# A helical minibinder against an ASCH domain protein

The target was an ASCH domain-containing protein from Negativicutes, and the sequence used may represent a single domain of it.

Target sequence: MMSLNFQAPKHEKLLMARKKNCTVRLGDVRKQYPESSIVWITTGKKYDVKKRLYTAFIDKVRVKKFSELTSADLGHQNPEIDTIEGLRLDFEEIYKRRITLDDIVTVIYFSEVL

The binder was a minibinder of 81 residues that faced the target with two helices.

Starting binder: QEEEEESESARKLREALKRKAKAQIRQELRPIQNQIERLAAEGGSAEAVRRLEAIRDSAMVSFQYFLQELNKAIDKILKSQ

Co-folded model of the target and the binder:
């Protein structure tokens, strides 16, 4: 069974509170996280042992331009980052490259099942 | 098929099937998960817990396969309209 992992420690608090039910990933990653699949929600840095939080159902997967992110996408992804520009800056920090509004992202909605 | 090209009726059908699938997963697997949690809380052997977890994980894989096949069938029906 596949995992949807979150590396930043700040995400674990939001995930455990069930306040984060969306993630935005750079690129087209639909093949890795197909809609209607079941995944472990995990936390941990790239080379660390991952902590399993809960199992989730992938409710919706959409590929769009960064500029096409909606306020719903942003709020469900991280309610503390409520602007496209705020998320773009966050992505530049995470990915260590320039991120533009024309970059392709995958928006993944999920919900706890166990 | 391209979900951006789906009609409103097709979208509602898929949403209803996802809700039903999630409810069925919870209904069938919650008892196994409760057994895992109870055995772990009572100090049961790690090996027994791992066996129950393997059963749960296998059932989840079966649900995932079934959902993939169901979505393929829905795609075919909607294309034939």

The site lay mainly on the target's strands. It offered nonpolar side chains at I38, W40, F57, V113 and the terminal L114, among the polar or charged S36, S37, R52, T55, D59, S111 and E112. Loops supplied M1, P34 and E35.

Nothing was measured in the laboratory: the structures were predicted, and each effect was judged from the computed interface. Every change was made in the binder, and each mutant was compared with the parent, the best design up to that point.

1. The first mutant combined R26N, R30L and L67H, and computed binding stayed about level. In helix 1, R26 had packed against target V113 and hydrogen-bonded to the E112 backbone; the shorter asparagine bonded to the L114 backbone instead. L30 only grazed target L114, on which the arginine had rested, and in helix 2 the histidine lost the leucine's contact with target F57. The new hydrogen bond may have offset the lost packing, or those contacts may have contributed little. The parent was kept.

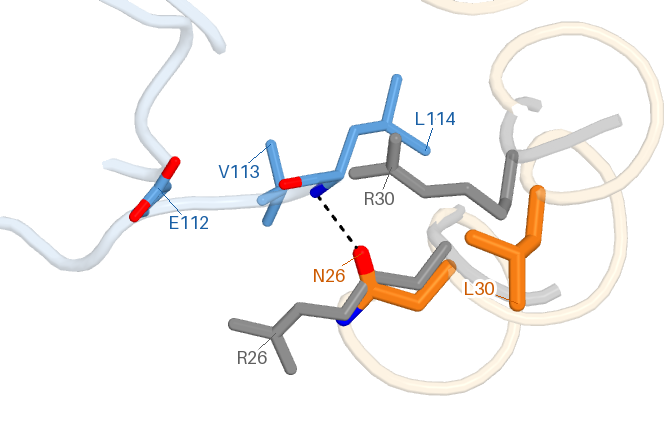
R26N and R30L near target E112, V113 and L114, with old side chains in gray, new ones in orange and target residues in blue. Throughout, dashed lines are the polar contacts of just the one model drawn; only those that persist from model to model count as bonds in the text.

2. S9A, early in helix 1, scored about the same as the parent. Neither serine nor alanine made lasting contact with the target. Alanine generally favors a helix more than serine does, but no benefit appeared here, and the change was not retained.

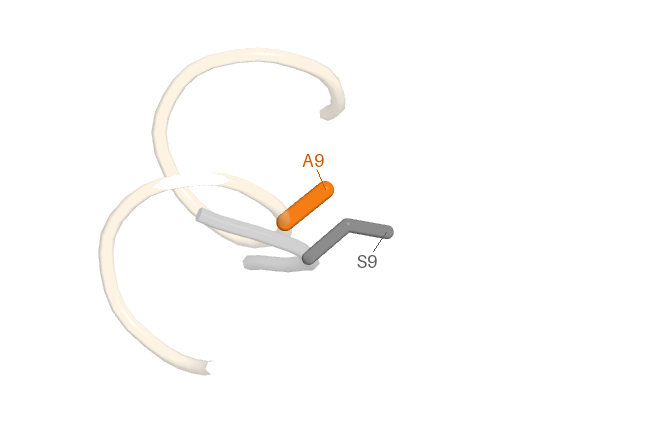
S9A, with no target residue near enough to be drawn.

3. With I25V, computed binding went down. The isoleucine in helix 1 had spanned target I38 and V113, whereas valine reached only I38. Valine keeps the branched shape but is one carbon shorter, so it probably left this nonpolar patch underfilled. I25 stayed.

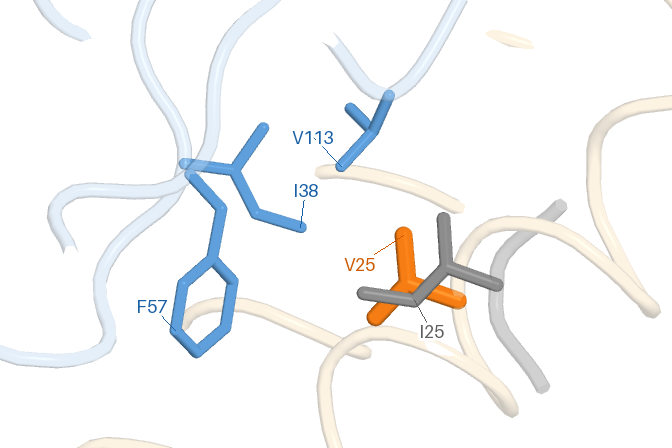
I25V beside target I38, F57 and V113.

4. The modelled interface deteriorated when R14K, R30Q and M60A were introduced together. In helix 1, position 14 had no stable contact before or after, and Q30 rested on target L114 as the arginine had. The larger difference was in helix 2, where the long, flexible M60 had touched target M1, I38, T55 and L114, and alanine kept only I38. Binder R56 also came away from L114. Removal of the methionine was the likeliest cause, although it was not tested alone, and the mutant was dropped.

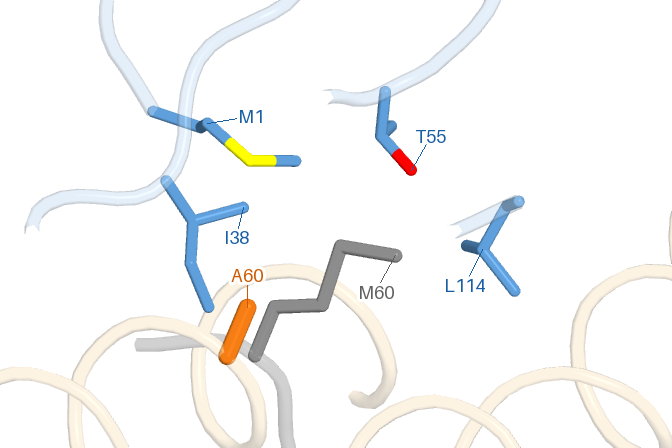
M60A among target M1, I38, T55 and L114.

5. A mutant carrying E3Y, R26Y and R30M scored far below the parent. E3, in the binder's opening loop, had formed a salt bridge with target R62; the uncharged tyrosine merely brushed V63. Y26 lost the arginine's hold on target E112 and V113, and M30 scarcely reached L114. Binder R56 left target W40, while binder D57 gained a salt bridge to R52 and L67 met I38. The loss of polar anchors may have outweighed those gains, but no one change could be singled out. None was kept.

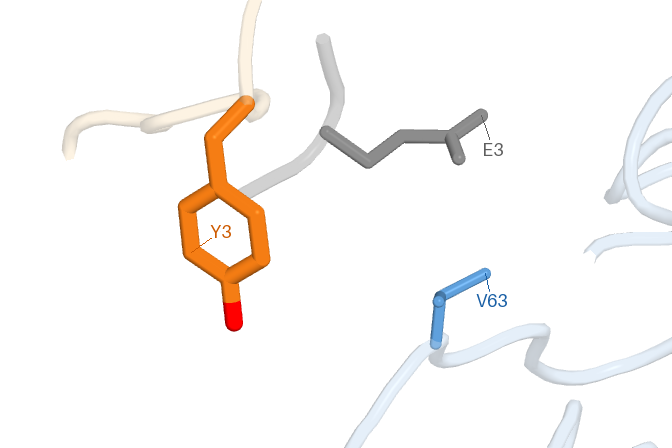
E3Y near target V63, with the old binder laid onto the new pose.

6. Computed binding went up with R30Q, Q64S and E69Q. In helix 2, Q64 had lain against target S37 and hydrogen-bonded to the I38 backbone; the smaller serine packed against M1 and I38. Q30 touched target L114 only lightly, and position 69 remained out of contact. Elsewhere, binder D57, V61 and L67 gained packing on target W40, M1 and I38, respectively, while binder K22 lost its contacts with S111 and V113, and R26 its bond to E112. A smaller residue at 64 may have let helix 2 settle closer, though the credit belonged to the set. This mutant became the parent.

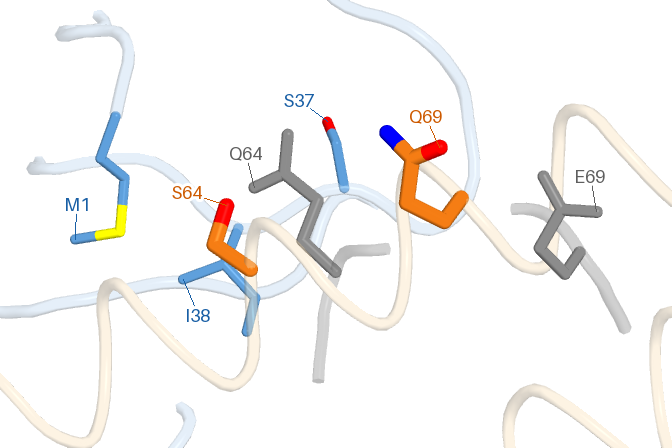
Q64S and E69Q, with target M1, S37 and I38.

7. K22Y, D57M and N71T together scored below the new parent. Tyrosine at 22 in helix 1 still packed on target F57, but replaced the lysine's salt bridge to D59 with a hydrogen bond. In helix 2, M57 kept target W40 and added M1, while giving up the aspartate's salt bridge to R52. T71 bonded to target S36, whose backbone the asparagine had engaged. Neighboring contacts shifted both ways, with binder I25 trading target V113 for F57 and M60 losing L114. The forfeited charge pairs offered one plausible explanation, and the parent stood.

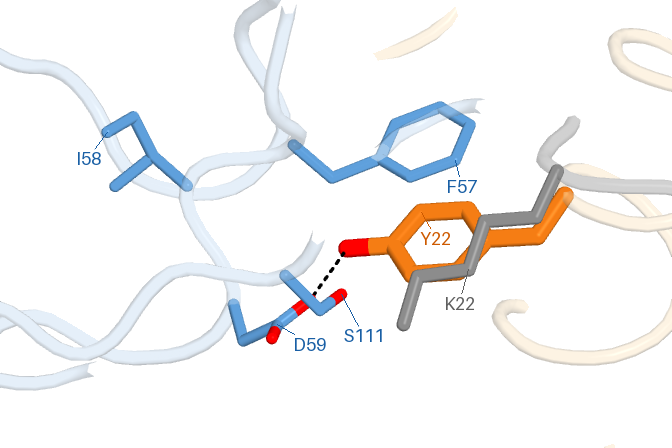
K22Y beside target F57, I58, D59 and S111.

8. L67F improved the modelled interface. In the parent, this helix 2 leucine had packed on target I38; phenylalanine lay against F57 instead. Binder A21 also met F57, and K22 regained target S111 and V113, although helix 2 lost some contacts with M1, W40 and V113. The broad aromatic ring probably suited the target's own phenylalanine and helped both helices gather around it. F67 was carried forward.

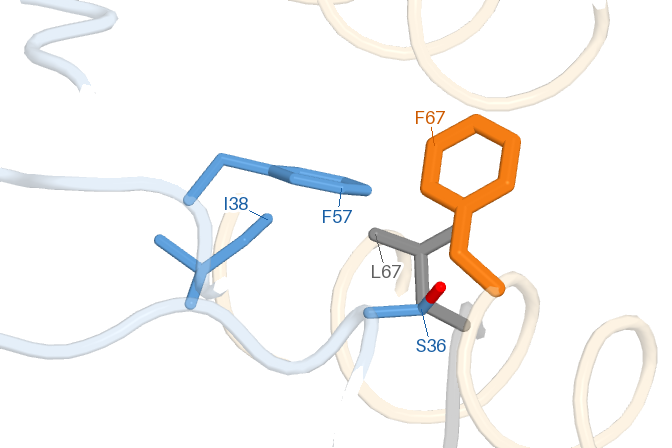
L67F with target S36, I38 and F57.

9. Computed binding went down sharply with R14A. The helix 1 arginine had only skimmed target E35, and alanine made no contact. One turn along, however, binder K18 lost its salt bridge to E35 and its packing on E35 and F57. Binder I25 gained contact with target F57, and F67 and N71 made new contacts with S36. R14 may have supported the local arrangement or contributed positive charge near E35, since its direct contact was too slight to explain so large an effect. The arginine was retained.

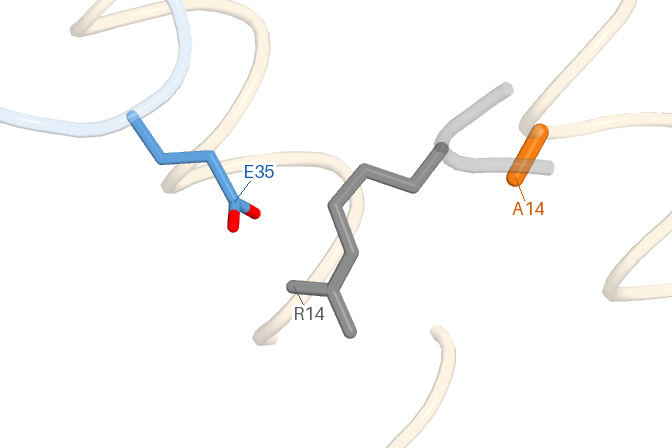
R14A near target E35.

10. I25H scored far below the parent. The isoleucine had packed against target I38, but the mutant could not be placed on the target with confidence, so its contacts were unknown. A flat, polar imidazole was presumably a poor match for a nonpolar patch that offered few hydrogen-bonding partners. The change was discarded.

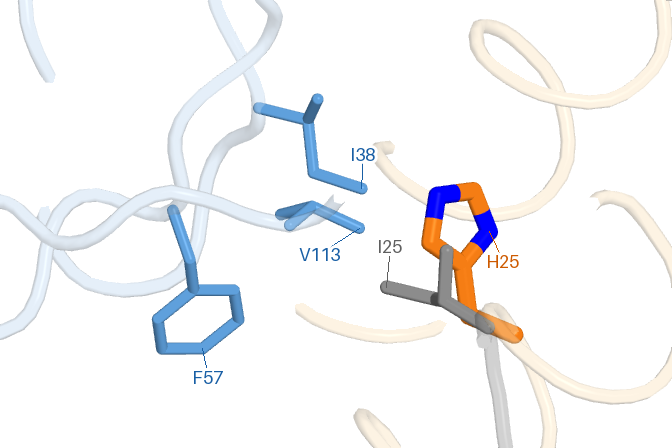
I25H with target I38, F57 and V113.

11. Under K18M, Q35E and N71L, the modelled interface deteriorated greatly. K18 had used both parts of its side chain: the hydrocarbon stem packed along target E35, F57 and D59, and the charged tip paired with E35 and bonded to the D59 backbone. Methionine packed on S36 and F57 but could supply neither polar interaction. L71 hardly touched target S36, where the asparagine had packed, and binder position 35 stayed out of contact. Binder A21 and F67 also left target F57, and Q68 left P34. Loss of the lysine was the leading suspect, though not an isolated one, and the parent remained.

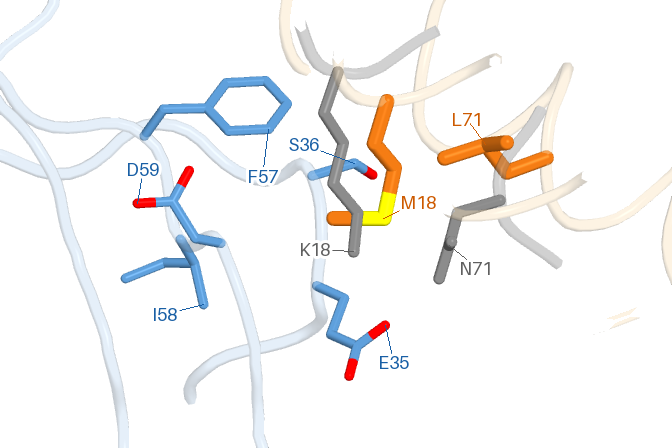
K18M and N71L with target E35, S36, F57, I58 and D59.

12. L29Y brought a large fall in computed binding. Both leucine and tyrosine at this helix 1 position packed on target L114, so the local contact did not explain it. Farther away, binder K18, Q68 and N71 lost packing on target E35, P34 and S36, respectively, while F67 picked up S36. The bulkier ring may have shifted the binder enough to loosen the other end of the interface. L29 was kept.

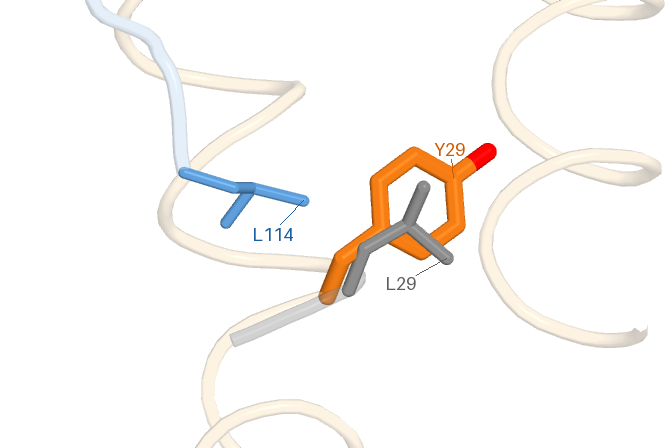
L29Y against target L114.

13. The Q68V mutant scored above the parent. Valine in helix 2 packed on target P34 and S37, just as glutamine had, so the contacts alone did not account for the gain. A compact nonpolar side chain may have fitted the proline ring better than a flexible amide, with less cost in shedding water. This became the new parent.

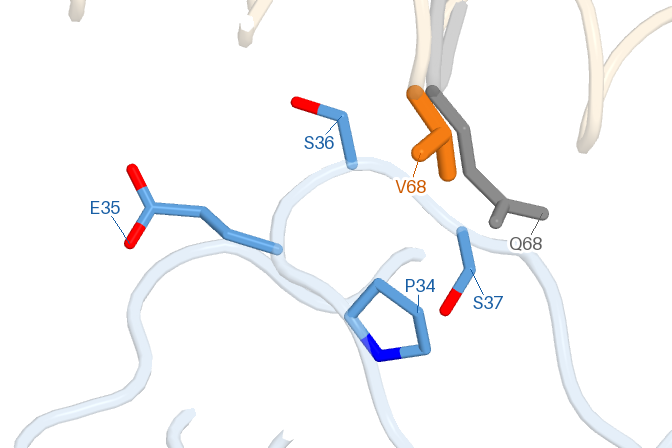
Q68V beside target P34, E35, S36 and S37.

14. Q1N left computed binding essentially unchanged. Neither amide held a persistent contact with the target, as might be expected at the loose end of a chain. The change was not adopted.

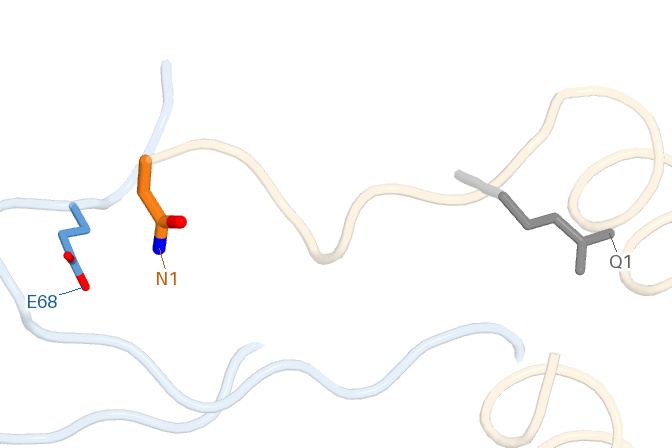
Q1N and target E68, with the old binder laid onto the new pose.

15. With D75R, the modelled interface neither improved nor deteriorated appreciably. The aspartate, late in helix 2, had made no regular contact. Arginine formed a salt bridge with target E35 but also came close to the positively charged R62. Further salt bridges appeared from binder R14 to target E35 and from binder D57 to target R52. Repulsion may have cancelled the attraction, or these pairs may have been worth little in water. The parent was unchanged.

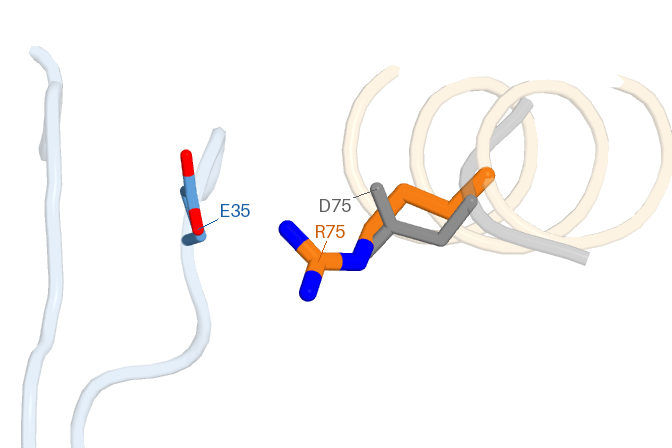
D75R near target E35.

16. Y65P sent computed binding steeply down. Neither residue had steady contact with the target, and the contacts gained elsewhere, binder D57 with target R52 and binder F67 with target S36, did not explain the fall. Proline lacks the backbone hydrogen needed for helical bonding, so it probably strained helix 2 between the contacting residues S64 and F67. The mutant was set aside.

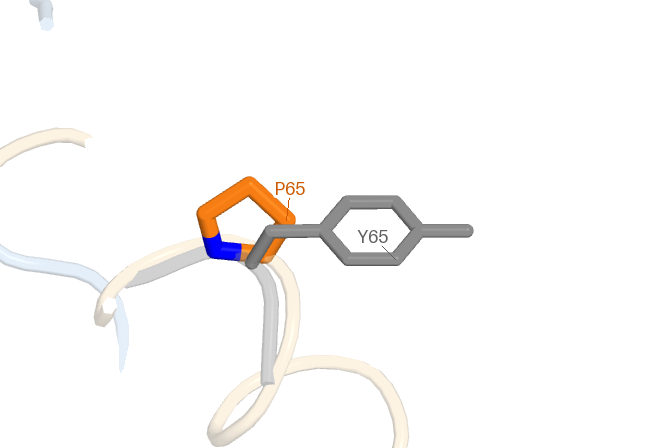
Y65P, with no target residue close enough to be shown.

17. I25M scored well below the parent, a large loss. Methionine kept the isoleucine's contacts with target I38 and V113 and added F57, while binder F67 gained S36 and I38. However, binder A21 lost target F57, and K18 no longer packed on E35 or D59. The longer, unbranched chain may have crowded F57 and displaced its neighbors. Together with the valine and histidine results, this suggested a close requirement for isoleucine's size, shape and nonpolar character. I25 was retained.

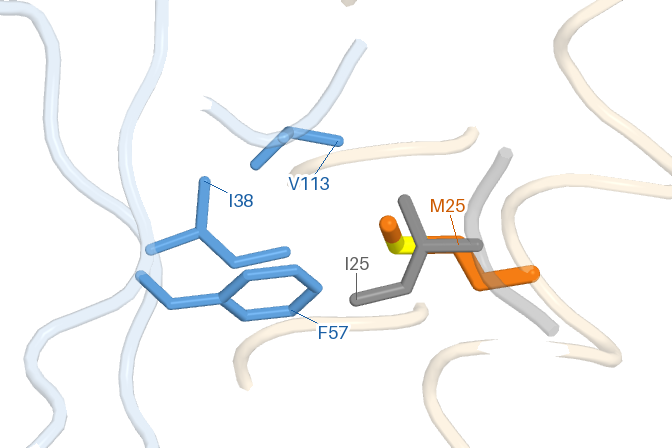
I25M among target I38, F57 and V113.

The best design was mutant 13, which carried R30Q, Q64S, L67F, Q68V and E69Q. It scored far above the starting binder in predicted binding, and its interface was modelled with confidence.

Final binder: QEEEEESESARKLREALKRKAKAQIRQELQPIQNQIERLAAEGGSAEAVRRLEAIRDSAMVSFSYFFVQLNKAIDKILKSQ

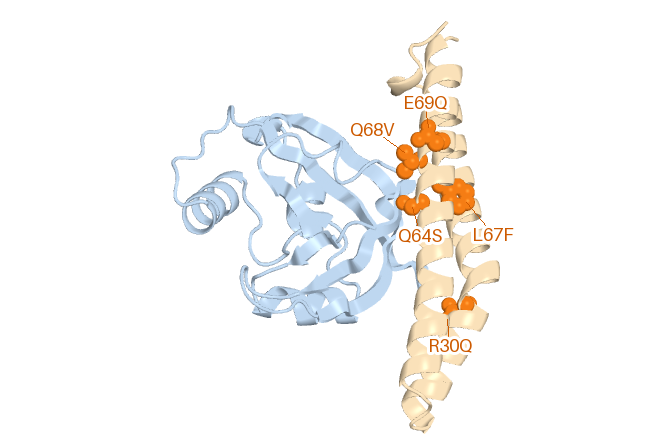
The final complex, with the target in pale blue, the binder in pale orange and side chains that differ from the start as orange spheres.

The predictions favored a closely fitted nonpolar center. Isoleucine at binder position 25 bridged target I38 and V113, phenylalanine at 67 met F57, leucine at 29 met L114, and a compact valine at 68 covered P34 and S37. Mutants with several changes also suggested, less firmly, a long nonpolar side chain at 60 and a small residue at 64.

Around that center, the favored design placed long, positively charged side chains: binder K18 at target E35, K22 at D59, and R26 along the E112 and V113 backbone. These were varied only in combination, and one mutant with asparagine at 26 showed no net loss. Arginine at 14 was strongly preferred to alanine despite its slight contact.

The predictions argued against shortening, lengthening or adding polarity to position 25, a bulky ring at 29, proline within helix 2, and mutants that removed the lysines' charges. Added contacts did not by themselves raise computed binding, which appeared to depend more on how well both helices fitted the site together.